# Mutations at a Minibinder Interface: The Chitinophaga T9SS Sorting Domain

The target is a T9SS type A sorting domain-containing protein from Chitinophaga.

Target sequence: MNFQIQGNNEKGYELIVYNFLGKKMDHLKNLNSKNELILDNYYPGIYIFQLRDKVTGGLIESGKFNVVK

Starting minibinder: QLNLPDDEEISSSELVELLHRRAREQGDNLDELLPPPPDEGPPVFIYNKEEIRIIVEGFIEQYRSKLTPSVKKAFRELIRELN

Modelled complex:
């Protein structure tokens, strides 16, 4: 899955992905304007991403996505 | 039957409790497949009916070899009740 970060501060951000139980699936610590999340080992279902500021831990954006196989 | 508050949305905790209850009604225990939330974790997530259906269908697929036929049937009936 490819995704883009809008704005000027992507270098200060990290992405965390959780399954529906809240278990951490991935943690992307170094983001660019264009990024890739590898979903090959994800089972079908709903997942949650959280984009956070690395320094403050503040939530920038959160959303849900569906893995379909 | 299904006790959804006004049938719109439930929390991740409520969904997990529902799945545990439906499995226990079939004589099974899902403690290993549905562990408690981690000590340090995200905020409570809220799911609508469509998301619940996708989650439960995916759970059945992920654990099809570990779920008994009666539990799978109970979970498919749960999905029908969401209509």
């Amino acid at each position: 899955m490819n995704f883009q970060i809008q704005g000027n501060n992507e270098k200060g951000y990290e992405l965390i992905v959780y399954n529906f139980l809240g278990k951490k699936m991935d943690h992307l610590k170094n983001l660019n304007s264009k990024n890739e999340l590898i979903l090959d080992n994800y089972y079908p279902g709903i997942y949650i991403f959280q984009l956070r500021d690395k320094v403050t831990g503040g939530l920038i954006e959160s959303g849900k996505f569906n893995v379909v196989k | 039957q299904l006790n959804l508050p006004d049938d719109e949305e439930i929390s991740s905790s409520e969904l997990v409790e529902l799945l545990h209850r439906r499995a226990r009604e079939q004589g099974d225990n899902l403690d290993e497949l549905l562990p408690p939330p981690p000590d340090e974790g995200p905020p409570v997530f809220i799911y609508n009916k469509e998301e619940i259906r996708i989650i439960v269908e995916g759970f059945i697929e992920q654990y099809r070899s570990k779920l008994t036929p009666s539990v799978k049937k109970a979970f498919r009936e749960l999905i029908r009740e969401l209509n």

Every structure and every verdict on binding below was computed by structure prediction; none was measured.

## Helix 2 and the loop before it

The first mutant carried E51R/Q62R, with the starting design as the baseline. It was far inferior by the score, and the baseline stayed. Both positions are on helix 2. E51 had rested against the target's I46 and K64 and formed a salt bridge with K64, while Q62 had lain against the target's Y43. With both arginines in place, the model could not settle on a binding pose. Arginine at 51 would put positive charge beside a lysine, which probably hurt, but this pair alone could not show how much Q62R contributed.

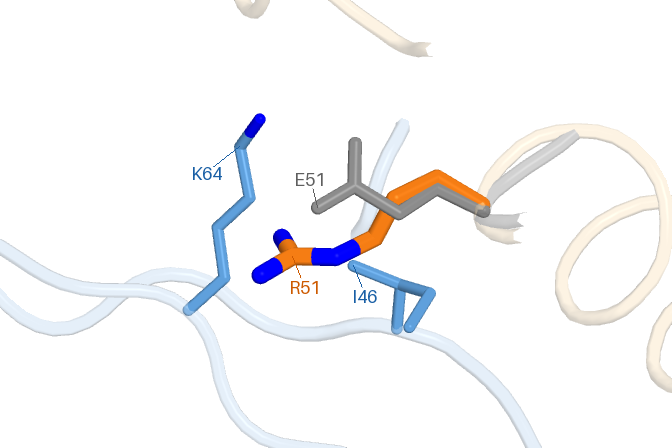
Close-up of E51R laid onto the earlier design's pose, with the old side chain in gray, the new one in orange and the target's I46 and K64 in blue. Here and below, any dashes link polar atoms that lie close in one sampled model; only those that persist from model to model count as bonds in the text.

The next mutant was L34W, in the loop after helix 1. By the score it was far inferior to the baseline, which was kept. L34 had sat against the target's L21, and W34 still did. The losses came elsewhere: binder F45 no longer met the target's Y18, and the side chain of Y47 lost its hydrogen bond to the backbone of the target's F20. Tryptophan is much bulkier than leucine, so it may have crowded the loop.

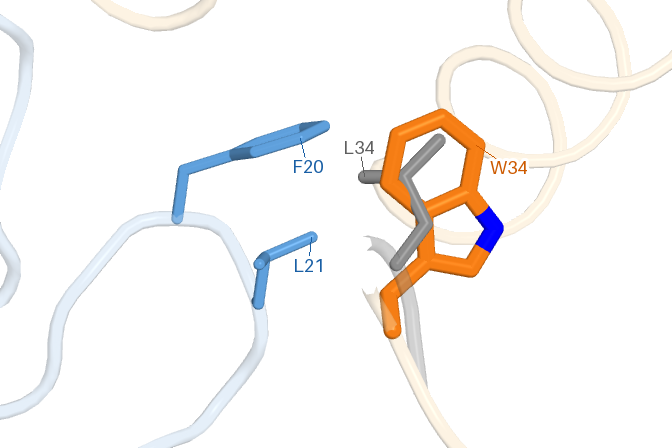
Close-up of L34W with the target's F20 and L21.

E51Y followed, a single mutation back on helix 2. The score put it far inferior, and the baseline was unchanged. The glutamate's salt bridge with the target's K64 had no counterpart here, because tyrosine carries no negative charge. No reliable pose emerged for the mutant, so its new contacts cannot be described. The loss of charge opposite a lysine is a reasonable suspect.

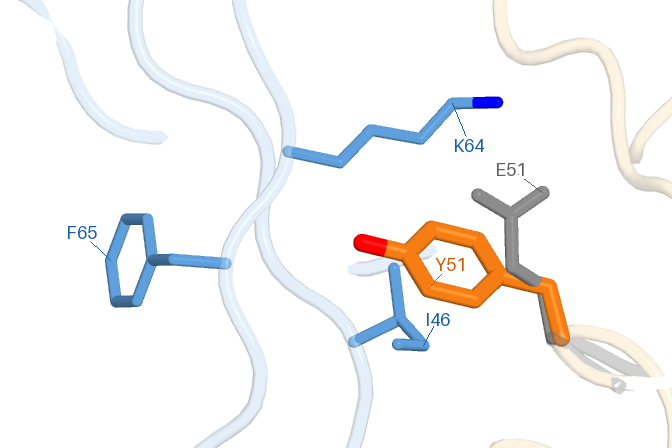
Close-up of E51Y laid onto the earlier design's pose, with the target's I46, K64 and F65.

P42K/I55L joined a loop mutation to one on helix 2. The mutant was far inferior by the score and was not carried forward. P42 had rested on the target's Y18 and G22, and I55 on the target's F20 and I46. Once again the prediction gave no dependable pose. Lysine swaps a compact nonpolar side chain for a long charged one, a poor match for contact with a tyrosine ring, whereas I55L only reshapes a nonpolar side chain. Which of the two did the damage was not resolved.

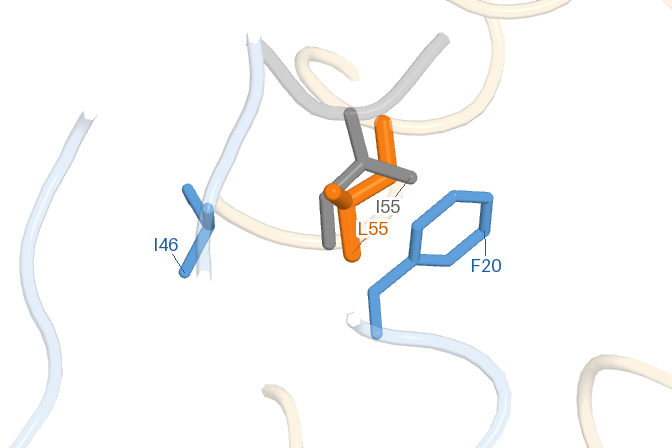
Close-up of I55L with the target's F20 and I46.

## Helix 1 and the proline-rich loop

L19M/P35K paired a mutation on helix 1 with one in the proline-rich loop. This mutant was superior by the score and became the new baseline. L19 had made no steady contact with the target; M19 grazed the target's F20. P35 had only brushed the target's L21, and K35 did much the same. Nearby, binder P37 now lay against the target's G22. Methionine's longer, flexible side chain may have helped it reach F20, but the two mutations were not separated.

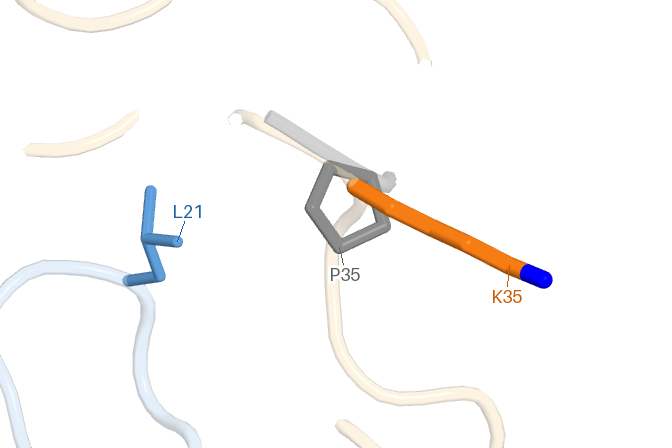
Close-up of P35K with the target's L21.

E40F/I55E was built on that new baseline. By the score it was far inferior, so the baseline held. Neither E40 nor F40 had a steady contact with the target. E55 stayed against the target's F20 and hydrogen-bonded to the backbone of the target's I46, but it gave up the nonpolar packing on I46. Y47 lost its hydrogen bond to F20's backbone and its packing on the target's I48 and K64. New contacts from V16, P43 and F45 did not make up for this. A charged side chain in a nonpolar patch is a likely cost, though E40F may have shared the blame.

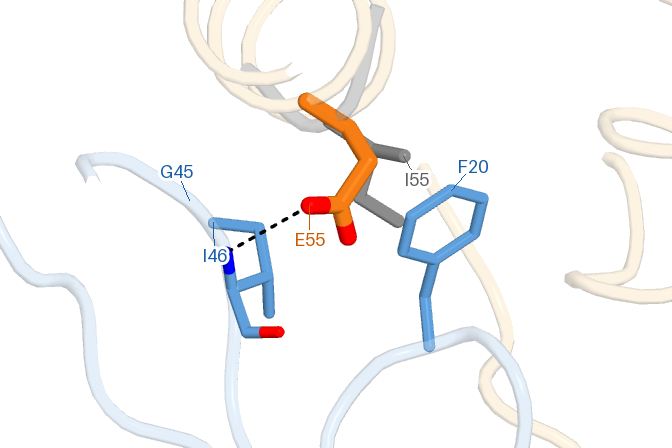
Close-up of I55E with the target's F20, G45 and I46.

M19L/E51Y restored the original leucine at 19 and put tyrosine at 51. The result was far inferior by the score, and the baseline remained. M19 had just reached the target's F20, and E51 had held its salt bridge with the target's K64. The model offered no trustworthy pose for the pair. E51Y had fared equally badly alone on the starting design, so the missing negative charge probably mattered again; the effect of M19L stayed hidden.

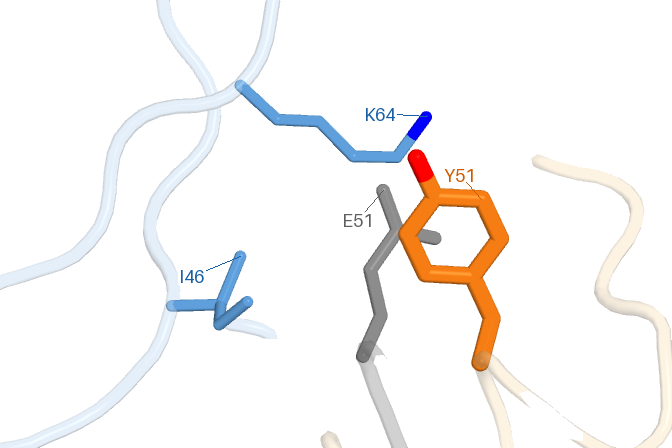
Close-up of E51Y with the target's I46 and K64.

L15T/P37V changed helix 1 and the proline-rich loop together. The mutant was inferior by the score, and the baseline was retained. L15 had lightly touched the target's F20, and T15 did not. V37 kept P37's contact with the target's G22 and added K23. Binder F45 shifted from the target's Y18 toward G63 and K64, and Y47 lost both its packing on F20 and its hydrogen bond to F20's backbone. Threonine is smaller and more polar than leucine, which may have weakened the nonpolar cover over F20, but the pairing leaves this uncertain.

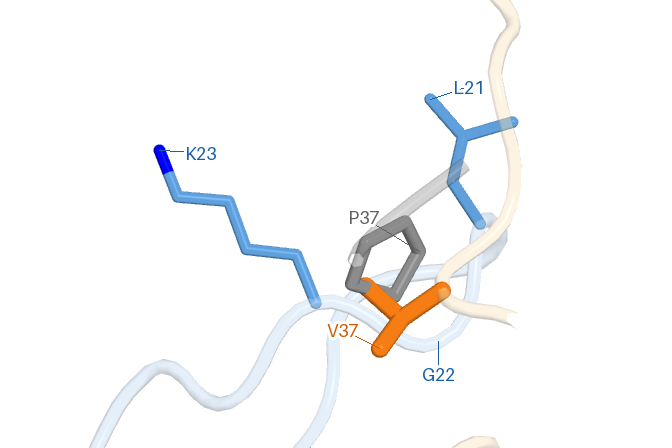
Close-up of P37V with the target's L21, G22 and K23.

## Helix 3, helix 1 and the salt bridge on helix 2

K72I lay on helix 3. It was level with the baseline by the score, and the baseline was left as it was. Neither the lysine nor the isoleucine had a steady contact with the target. Binder L34 lost its contact with the target's F20, evidently without a predicted penalty. A position this remote from the target would be expected to have little direct say in binding.

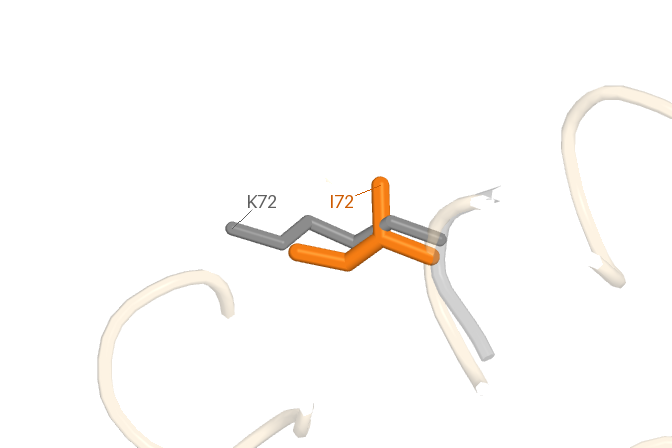
Close-up of K72I, where no target residue is close enough to be drawn.

V16L/E40D combined helix 1 with the loop before position 42. By the score this mutant was inferior, and the baseline stood. V16 had made slight contact with the target's F20 and L21; L16 sat firmly against L21 instead. Position 40 touched nothing steadily before or after. L34 again lost its contact with F20, but the same loss had cost K72I nothing. The contacts do not clearly explain the result, and neither mutation can be singled out.

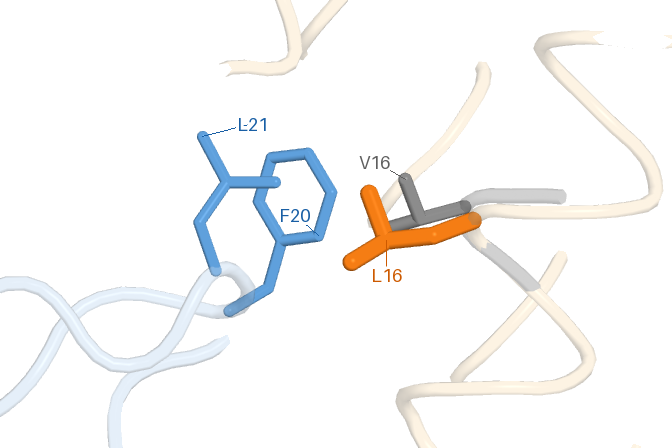
Close-up of V16L with the target's F20 and L21.

E51D shortened the acidic side chain on helix 2. The mutant was on a par with the baseline by the score, and the baseline was kept. D51 gave up the packing on the target's I46 and K64 but preserved the salt bridge with K64. Set beside arginine and tyrosine at this position, the result suggests that negative charge counted for more than the extra packing.

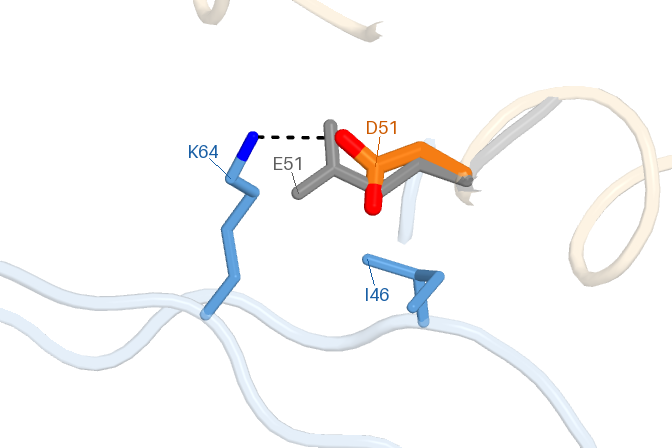
Close-up of E51D with the target's I46 and K64.

## Position 47 and its neighbors

M19Y/Y47H placed new rings on helix 1 and in the loop before helix 2. It was far inferior by the score, and the baseline persisted. Y19 actually gained firmer contact with the target's F20. Y47, however, had covered the target's F20, I48 and K64 and hydrogen-bonded to F20's backbone; H47 kept only a hydrogen bond to K64. Contacts from L34, F45 and E51 also thinned. Histidine's smaller, more polar ring probably covered the nonpolar surface less well, though M19Y could have contributed.

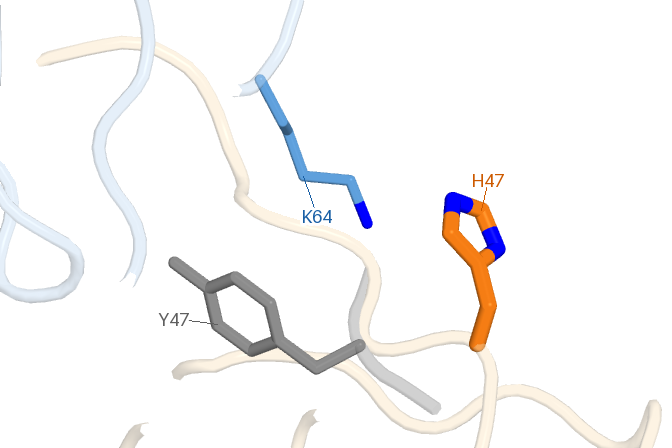
Close-up of Y47H, with the old binder laid onto the new pose, and the target's K64.

L15M was a single mutation on helix 1. The score ranked it inferior, so the baseline continued. M15 met the target's F20 more fully than L15 had. Even so, F45 lost the target's Y18, and Y47 lost its packing on F20 and its hydrogen bond to F20's backbone. Methionine's longer side chain may have displaced these neighbors, so a closer contact at one position need not improve the whole.

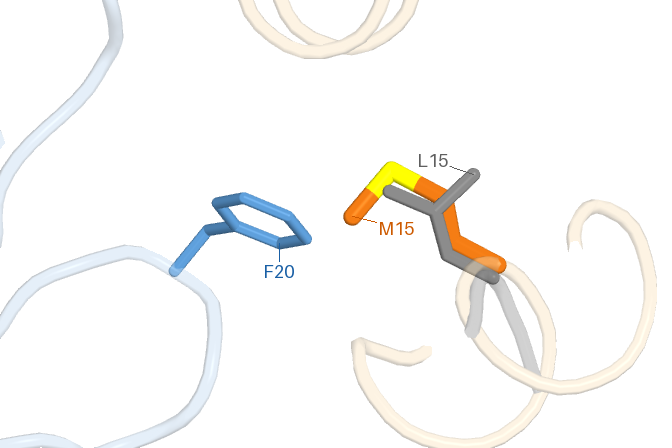
Close-up of L15M with the target's F20.

E51R returned, this time alone. By the score it was far inferior, and the baseline survived. The glutamate's salt bridge with the target's K64 was replaced by an arginine for which the model found no convincing pose. Tested without Q62R, the charge reversal was enough to spoil the prediction, most likely through repulsion between two positive side chains.

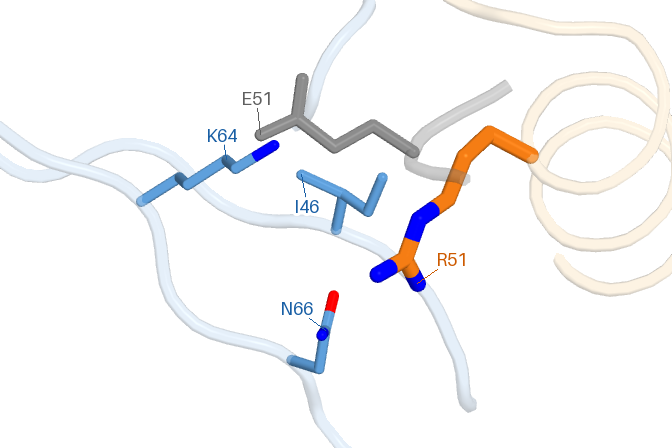
Close-up of E51R with the target's I46, K64 and N66.

F59Y was a single mutation on helix 2. It was inferior by the score, and the baseline did not change. Both F59 and Y59 lay against the target's F20, so the listed contact was the same. The difference is one added hydroxyl, and this polar group may have fitted poorly in a nonpolar setting.

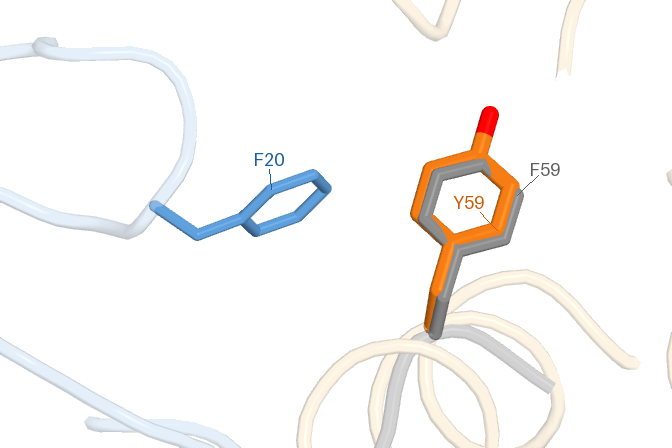
Close-up of F59Y with the target's F20.

Y47K tested a charged chain in the loop before helix 2. The mutant was far inferior by the score and was set aside. Y47 had rested on the target's F20, I48 and K64, with a hydrogen bond to F20's backbone. K47 yielded no pose that could be relied on. Lysine has no aromatic ring and would bring positive charge near K64, both plausible reasons for the drop.

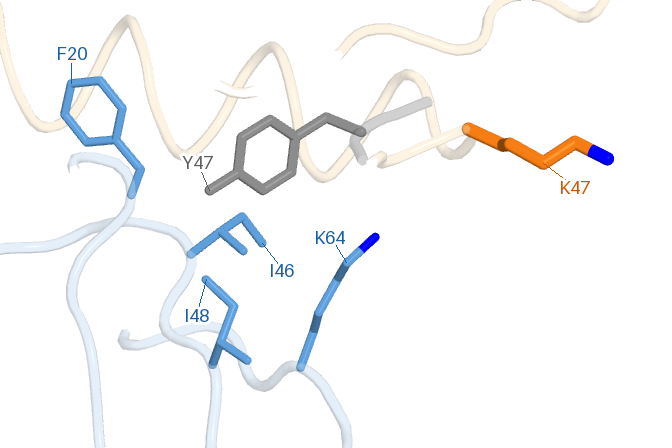
Close-up of Y47K laid onto the earlier design's pose, with the target's F20, I46, I48 and K64.

D39G/Y47F coupled a mutation in the proline-rich loop with another at 47. By the score it was superior, and it became the new baseline. Position 39 had no steady contact either way. F47 gave up the hydrogen bond to F20's backbone but kept its packing on the target's F20, I48 and K64 and added I46. V16 also settled against F20, while L34 left it. Phenylalanine keeps the aromatic ring without the polar hydroxyl, which seems to suit this nonpolar patch, though D39G may have helped too.

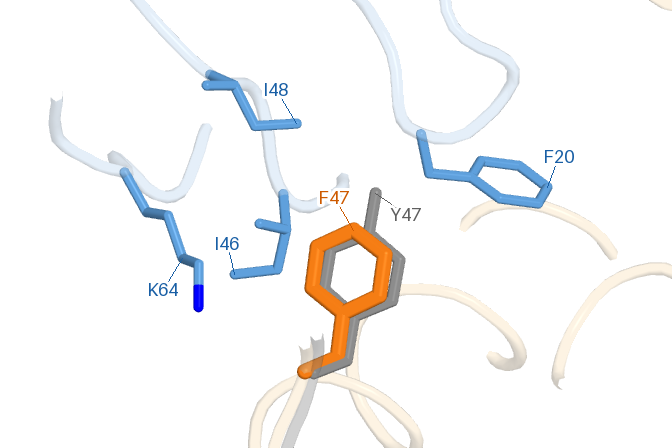
Close-up of Y47F with the target's F20, I46, I48 and K64.

V16F/M19V altered two helix 1 residues that both now lay against the target's F20. The mutant was far inferior by the score, and the baseline endured. F16 moved over to the target's L21, and V19 had no steady contact at all. Between them, the two mutations removed both contacts with F20. Valine is shorter than methionine and may not have reached, but the separate effects remain unknown.

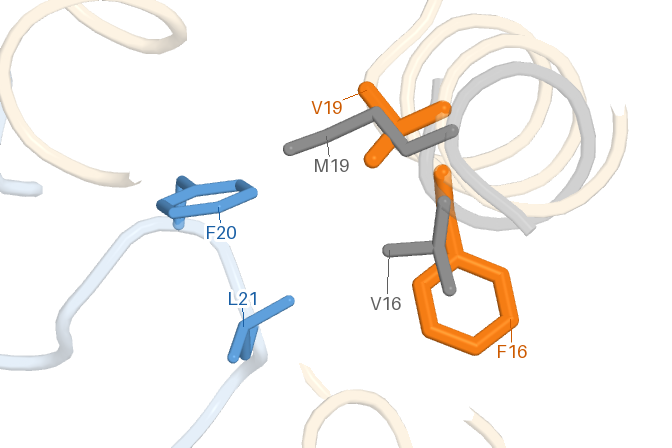
Close-up of V16F/M19V with the target's F20 and L21.

S13L was a single mutation near the start of helix 1. It was superior by the score and became the new baseline. Neither S13 nor L13 had a steady contact with the target. P42 lost its contact with the target's G22, and F47 lost the target's I46. The contacts therefore do not explain the gain.

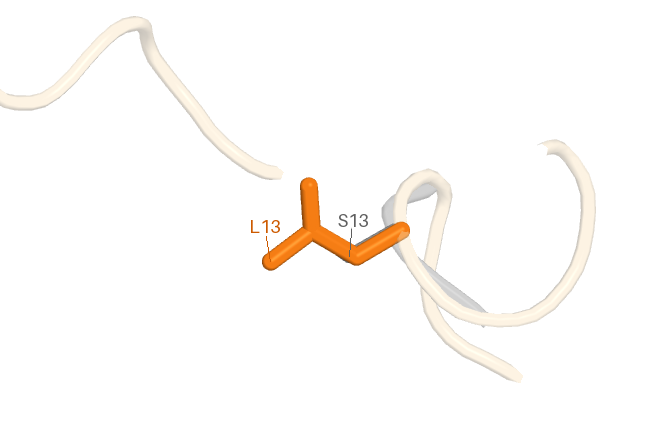
Close-up of S13L, where no target residue is close enough to be drawn.

The overall best design was this S13L mutant, which also carried L19M, P35K, D39G and Y47F. It was far superior by the score to the starting design, and its interface was predicted with confidence.

Final design: QLNLPDDEEISSLELVELMHRRAREQGDNLDELLKPPPGEGPPVFIFNKEEIRIIVEGFIEQYRSKLTPSVKKAFRELIRELN

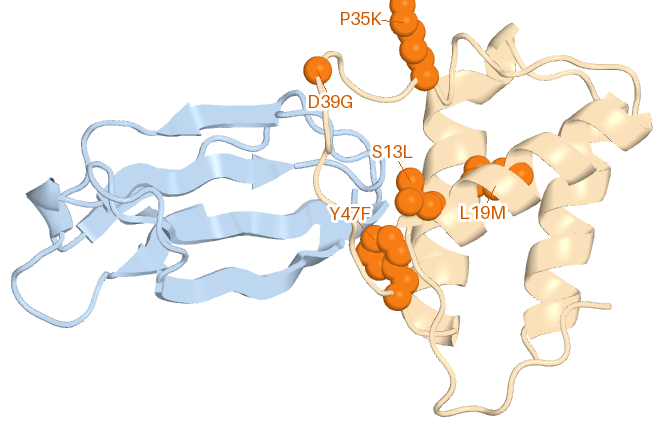
The whole final complex, with the target in pale blue, the binder in pale orange and the side chains that differ from the start as orange spheres.

## What this target wants from a binder

The predictions favor a nonpolar surface over the target's F20, with a negative charge facing its K64. Position 51 gave the clearest lesson: glutamate and aspartate scored alike and both kept the salt bridge, whereas arginine and tyrosine each failed badly as single mutations. An acid belongs here, and positive charge should be avoided.

Position 47 calls for a flat aromatic side chain across F20, I48 and K64. Phenylalanine was in the better design, albeit alongside D39G; lysine fared badly alone, and histidine did so beside M19Y. The hydrogen bond from tyrosine was evidently dispensable in that better design.

Around F20, the predictions favor phenylalanine over tyrosine at 59 and leucine over methionine at 15. Valine at 16 and methionine at 19 belong to the best design, but their alternatives were tested only in pairs, so those preferences are tentative. The same caution applies to isoleucine at 55, where leucine and glutamate each appeared in a poor pair. In the loop, L34 is best left as leucine, since tryptophan was costly.

Finally, contact counts are not a full guide. M15 touched F20 more closely and still scored lower, while L13 touched nothing and scored higher. It is sensible to judge a mutation by what happens to the whole interface, and to test paired mutations separately before crediting either one.